User: The target is a bacterial response regulatory domain-containing protein: MLLSQKESLTILIIDDEHLILDIVSEMLNFLNHRAIVTSSAHDGIELFKQKRNEIDAIIVDLIMPDMNGKECYEELRKIDPHIPIVLSTGISDAGSKEGLKNLDVLGFLEKPYTLPQLESILNKIKTADS
The starting binder is a nanobody: QVQLVESGGGLVQAGGSLRLSCAASGSISNFLLMGWYRQAPGKQREVVATSWDGAPPKYADSVKGRFTISRDNDKNTVDLQMNNLKPEDTADYYCRAVDYSSGGRLSSYWGQGTQVTVSS

This is the structural model for those sequences.
């Protein structure tokens, strides 16, 4: 009831792994949210510039070939200083989170993250809405 | 590698029941996701039911309360119990599993599909 009436969020996913894009899109769709997927940091940043008003939050992978996730975060913040951003990390990335805890992010999702973990972090957007 | 084989499809009258089974073989470990999907003629494939690691099962709204997904770890199967079937449930049903391979990379596997036809 509350979930179906309050929000259907549109989430931009920036991750170079196509399986991750597929799986996260499926999670979002099952949660009654919409996914916009991009497979590179540069494409994600450009799409965000073009579709900023349609996007409610961004999930950004920490490790990508063209640009690391911190650099991507900084570029996204130049476009919108307040949009909710979630950083997605791999298992081998656990140590790299030390330098990222001062960023203004909604949170971190360690891959493979579960449906409850994704739902929980996205619910923070809904409670901050008013 | 993992192979998935579906079974249990068939023709059933509206209001009836079917149980689909998906048997996984090969190097089987902890699946992040096992799920059932369906595709009706001329439509895109859609999610029916998923079993995500660490979460209760999730169902599409159109099947909630009628379908139940379950796993049997001893047999390496995931089943879909379909009750109170409707003509709109007619589709090819596909099993999917998502697994971590050695080295931490995800791998996704699909079965060949099993046909379900619900007559009115």
Where do they meet?

Advisor: The target offers a largely hydrophobic helical surface of Leu19, Ile20, Ile23, Met27, Phe30, Leu115 and Pro116, with acidic Glu26 among them. Its loops add Asn32, Ile91 and Lys111 through Thr114. Numbering is sequential along each chain, with no antibody scheme. Every structure and binding effect here is computed, and however plausible, none is measured. Each step changes the parent, meaning the best design so far.

User: Could Arg96Leu give the binder a tighter hold on the target?

Advisor: No, the predicted hold is far looser. Arg96, in CDR3, forms salt bridges with the target's Asp22 and Glu26. Leucine has no charge to offer these acids, which probably explains why the variant cannot be placed reliably.

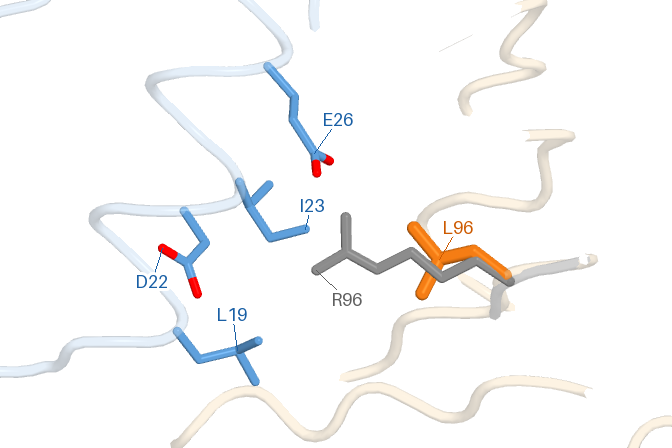
Arg96Leu near target Asp22 and Glu26, with the old side chain gray, the new one orange and target residues blue. Dashes in these pictures mark polar contacts in a single prediction; a bond that most other predictions lack is treated as absent in the text.

User: Is the Leu32Phe version a better binder than the parent?

Advisor: No, they are predicted to be on par. In CDR1, leucine rests against target Pro112, while phenylalanine meets target Met27, Tyr113 and Thr114. The ring seems to find room without adding strength, so the parent stays.

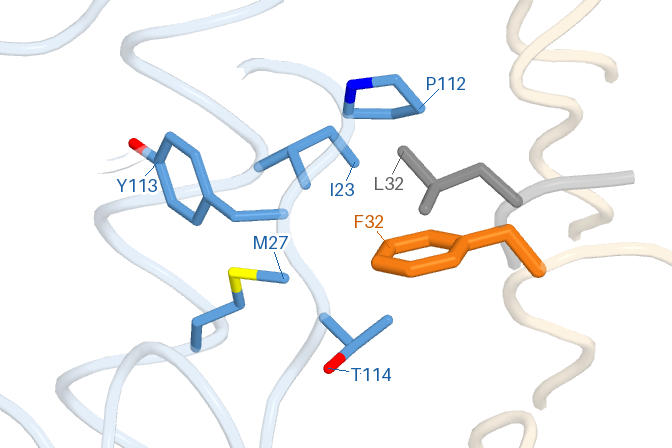
Leu32Phe near target Met27, Pro112, Tyr113 and Thr114.

User: Say we put Tyr100Glu into the binder. Gain, loss or no real change?

Advisor: A large predicted loss. Tyr100, in CDR3, lies against target Ile91 and Pro112 and hydrogen-bonds to the backbone of target Lys111. With glutamate, no dependable complex emerges, plausibly because a charged group is a poor substitute for a ring on nonpolar surface.

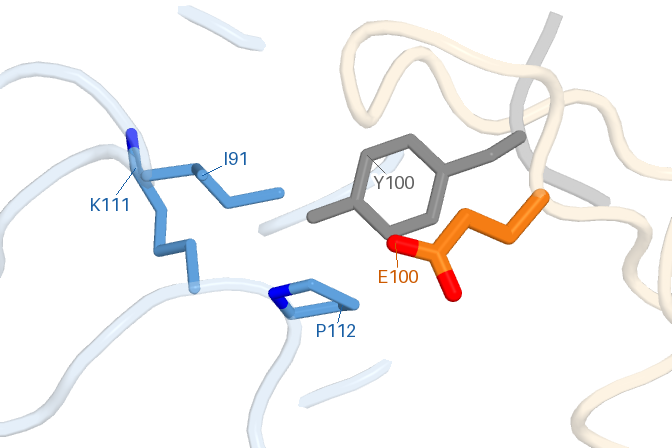
Tyr100Glu near target Ile91, Lys111 and Pro112.

User: Does Val98Ile leave affinity intact?

Advisor: No, predicted affinity drops sharply. Val98, in CDR3, sits against target Ile23. Isoleucine is just one carbon larger, yet the binder's position becomes uncertain, suggesting little spare room here.

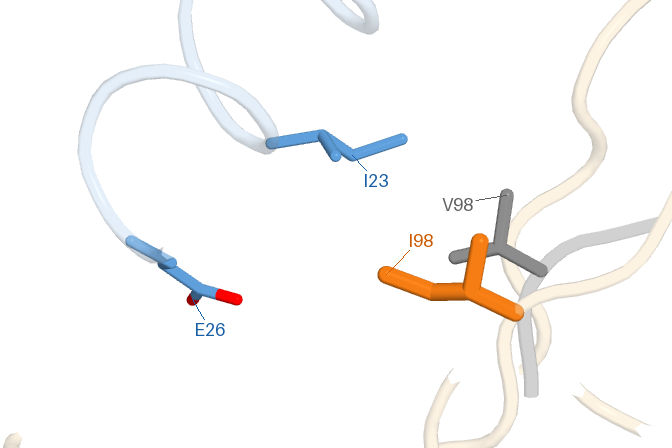
Val98Ile near target Ile23 and Glu26.

User: Do Ala55Met and Leu106Glu together improve the fit?

Advisor: No, modelled binding is much worse. Ala55, in CDR2, contacts target Pro116, and Leu106, in CDR3, covers target Leu19 and Ile20. The variant has no trustworthy placement. Charge on that greasy patch is a likely cost, but methionine's bulk could also be responsible.

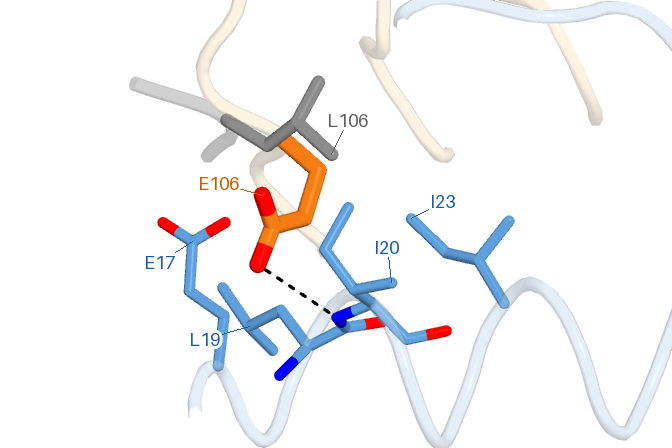
Leu106Glu near target Glu17, Leu19, Ile20 and Ile23.

User: Would Val98Leu with Leu106Thr be a gain or a loss?

Advisor: A heavy predicted loss, with no clear binding arrangement. Leucine may crowd target Ile23 where valine fits, while the smaller, more polar threonine may cover target Leu19 and Ile20 poorly. Their effects cannot be separated.

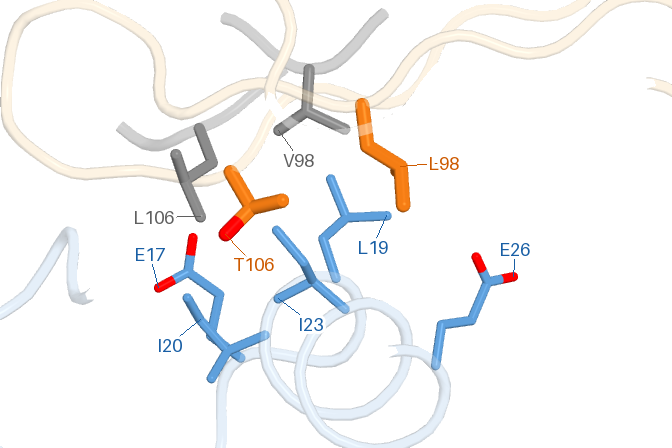
Val98Leu and Leu106Thr near target Leu19, Ile20 and Ile23.

User: Could Gly54Ser plus Tyr59Phe tighten the hold?

Advisor: No, the predicted hold stays similar. These CDR2 positions graze target Pro116 and Phe30 respectively, and neither replacement keeps a steady contact. Elsewhere, binder Trp52 gains target Phe30 as binder Val47 loses it, among other exchanges that seem to cancel. The parent is retained.

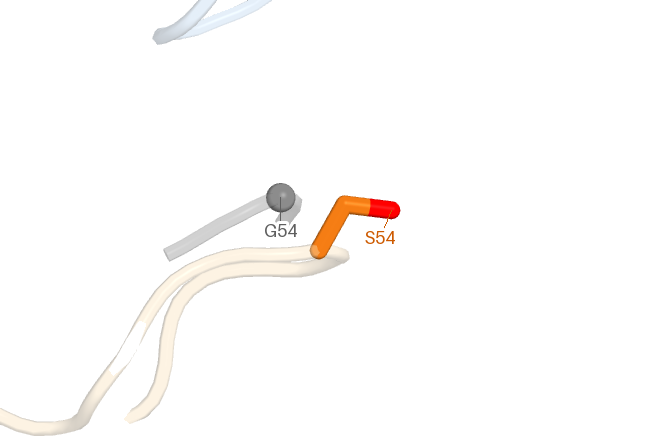
Gly54Ser, with the old binder laid onto the new pose and no target residue close enough to draw.

User: Does Asp53Leu with Ser107Gly make a better binder than the parent?

Advisor: Yes, it is predicted to bind better and becomes the parent. In CDR2, Asp53 skims target Thr114, and leucine skims target Pro116 too. Position 107, in CDR3, only brushes target Leu19 either way. Nearby, binder Lys58 gains a hydrogen bond to the backbone of target Phe30 but leaves target Leu115, and binder Leu32 shifts from target Pro112 to Thr114. Shedding a charge or loosening a loop may help the binder settle, though neither change is tested alone.

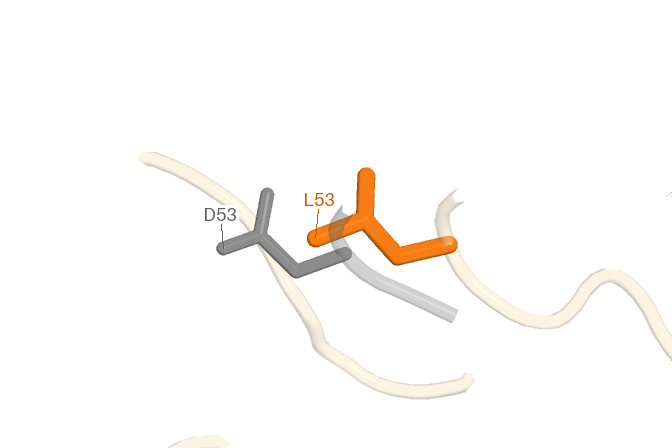
Asp53Leu, with no target residue close enough to draw.

User: Suppose we introduce Tyr100Val. Gain, loss or no real change?

Advisor: A predicted loss. Tyrosine in this parent rests on target Pro112, and valine does too, so the contact partner does not explain it. Taken with the glutamate result, it suggests that a broad ring covers proline better.

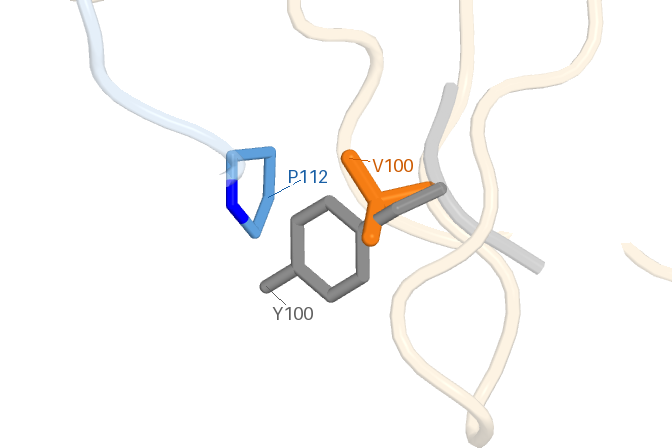
Tyr100Val beside target Pro112.

User: Does affinity survive Lys58Glu with Ser108Tyr?

Advisor: No, computed affinity falls steeply, and the binder has no convincing position. Lys58, in CDR2, lies along target Phe30 and hydrogen-bonds to its backbone, while Ser108, in CDR3, touches target Leu19. Glutamate cannot donate that bond and tyrosine may be too bulky, so either could be responsible.

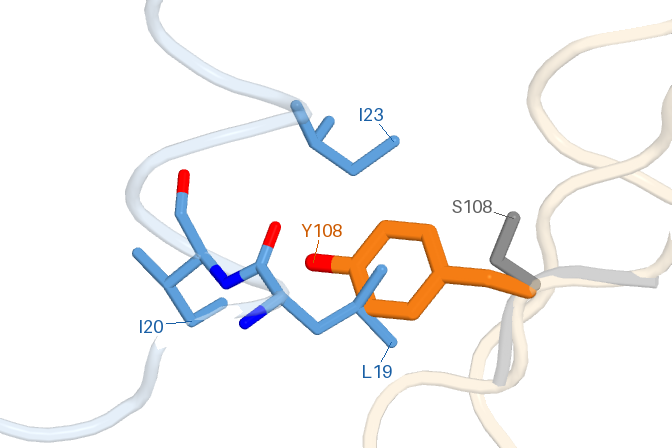
Ser108Tyr near target Leu19, Ile20 and Ile23, with the variant laid onto the earlier design's pose.

User: Does Asp99Val improve the match with the target?

Advisor: Yes, predicted binding improves, and this is the new parent. Neither residue at this CDR3 position touches the target consistently, so contacts give no explanation. Valine might favor a useful loop shape between binder Val98 and Tyr100.

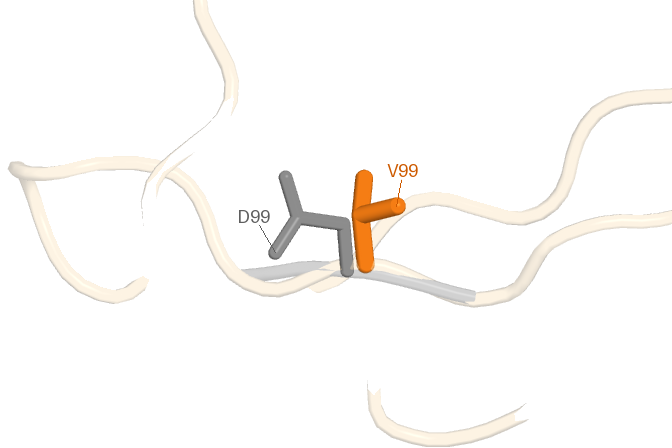
Asp99Val, with no target residue close enough to draw.

User: Would Leu32Val with Leu33Met be a gain or a loss?

Advisor: A large predicted loss. Binder Leu32 now leans on target Met27, which the shorter valine hardly reaches. Its CDR1 neighbor at 33 only grazes target Glu26, before and after. Lost reach may contribute, but methionine could equally disturb the loop.

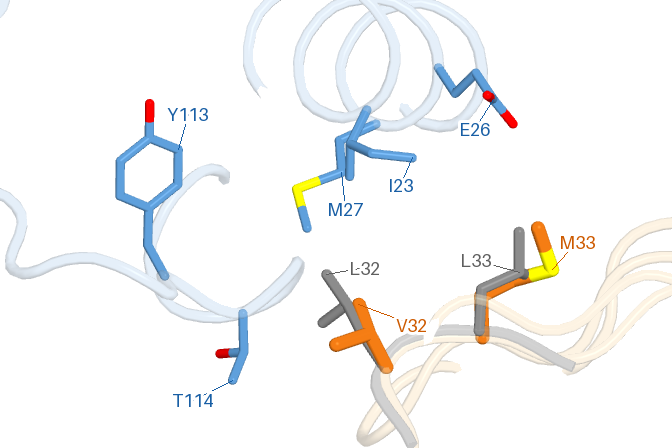
Leu32Val and Leu33Met near target Glu26, Met27, Tyr113 and Thr114.

User: Could Thr50Met and Gly54Ile give a tighter hold?

Advisor: No, a far looser one is predicted, with no reliable placement. In CDR2, Thr50 lightly touches target Phe30, and Gly54 target Pro116. Both replacements add bulk and may crowd the interface or distort the loop.

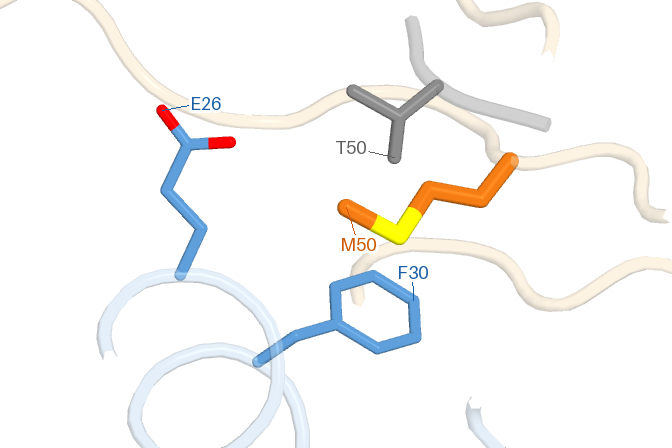
Thr50Met near target Glu26 and Phe30.

User: Is the Ser108Ile version better than the parent?

Advisor: No, the predictions put them level. Serine in this parent just brushes target Leu19, while isoleucine nestles against target Leu19 and Ile23. The chemistry suits the patch, but added contact brings no clear benefit, and serine stays.

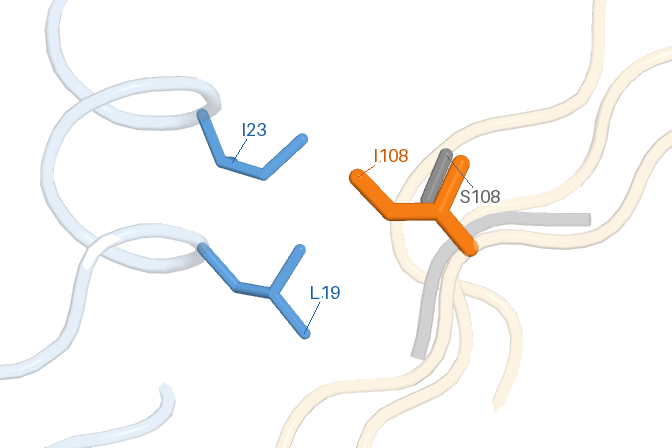
Ser108Ile beside target Leu19 and Ile23.

User: Say we make Arg96Val. Gain, loss or no real change?

Advisor: A large predicted loss. Valine removes the salt bridge to target Glu26 and leaves the complex ill-defined. As with leucine, a hydrophobic side chain apparently cannot replace that charge pairing.

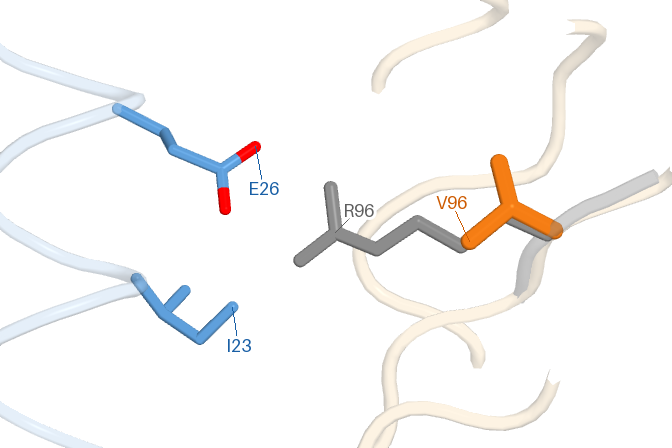
Arg96Val near target Ile23 and Glu26, with the variant laid onto the earlier design's pose.

User: Do Phe31Ile and Gly103Ser leave affinity intact?

Advisor: Predicted affinity actually increases, and both are carried forward. Neither position, in CDR1 and CDR3 respectively, steadily contacts the target before or after, and binder Leu32 even loses its contact with target Met27. The contacts do not account for the gain, and neither change can be credited alone.

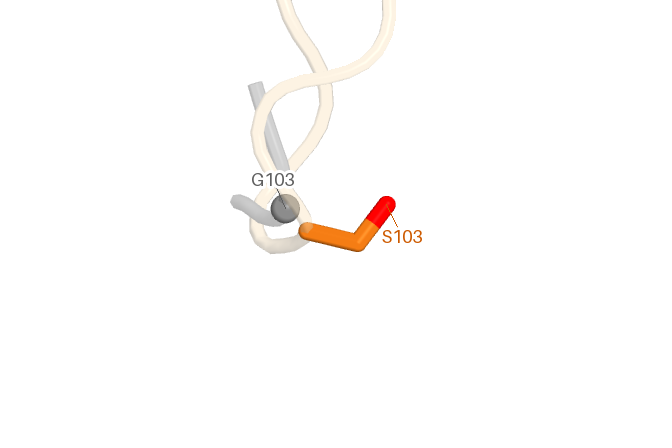
Gly103Ser, with no target residue close enough to draw.

User: Do Gly54Thr and Lys58Phe improve complementarity?

Advisor: No, modelled binding worsens greatly, and the binder's placement is unresolved. Phenylalanine cannot supply lysine's hydrogen bond to the backbone of target Phe30. Threonine also adds a branched side chain where glycine grazes target Pro116, so the cause remains ambiguous.

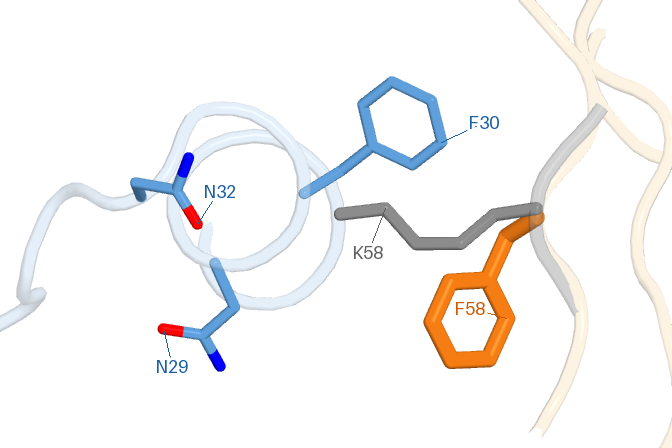
Gly54Thr's companion change, Lys58Phe, near target Asn29, Phe30 and Asn32, with the variant laid onto the earlier design's pose.

User: Which design comes out best?

Advisor: The one carrying Phe31Ile, Asp53Leu, Asp99Val, Gly103Ser and Ser107Gly: QVQLVESGGGLVQAGGSLRLSCAASGSISNILLMGWYRQAPGKQREVVATSWLGAPPKYADSVKGRFTISRDNDKNTVDLQMNNLKPEDTADYYCRAVVYSSSGRLGSYWGQGTQVTVSS
It is predicted to bind far better than the starting nanobody, with a confidently modelled interface.

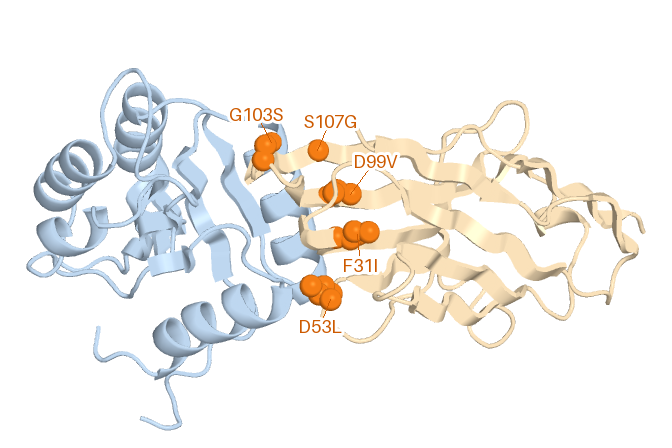
The final complex, with the target pale blue, the binder pale orange and side chains that differ from the start as orange spheres.

User: What does this target want from a binder?

Advisor: The predictions favor closely fitted hydrophobic side chains supported by well-placed polar ones. Binder Trp52, never varied, spans target Ile23, Glu26, Met27, Phe30 and Leu115. Compact Val98 suits target Ile23, and aromatic Tyr100 suits target Pro112. Binder Leu106 covers target Leu19, Ile20 and Ile23, and binder Ala55 ends up against target Phe30. Positive charge at binder position 96 pairs with target Glu26, and binder Lys58 donates a hydrogen bond to the backbone of target Phe30. The evidence for binder positions 55, 58 and 106 comes only from paired changes.

The predictions argue against removing the charge at binder position 96, enlarging 98 or giving up the ring at 100. Less certainly, they discourage polar residues at 106, replacing Lys58, and bulk at 50, 54 or 55. Extra contact at 32 or 108 brings no clear reward. The predicted gains all come from positions with little or no direct contact, so the favored approach is to preserve the central contacts and vary the loop residues around them.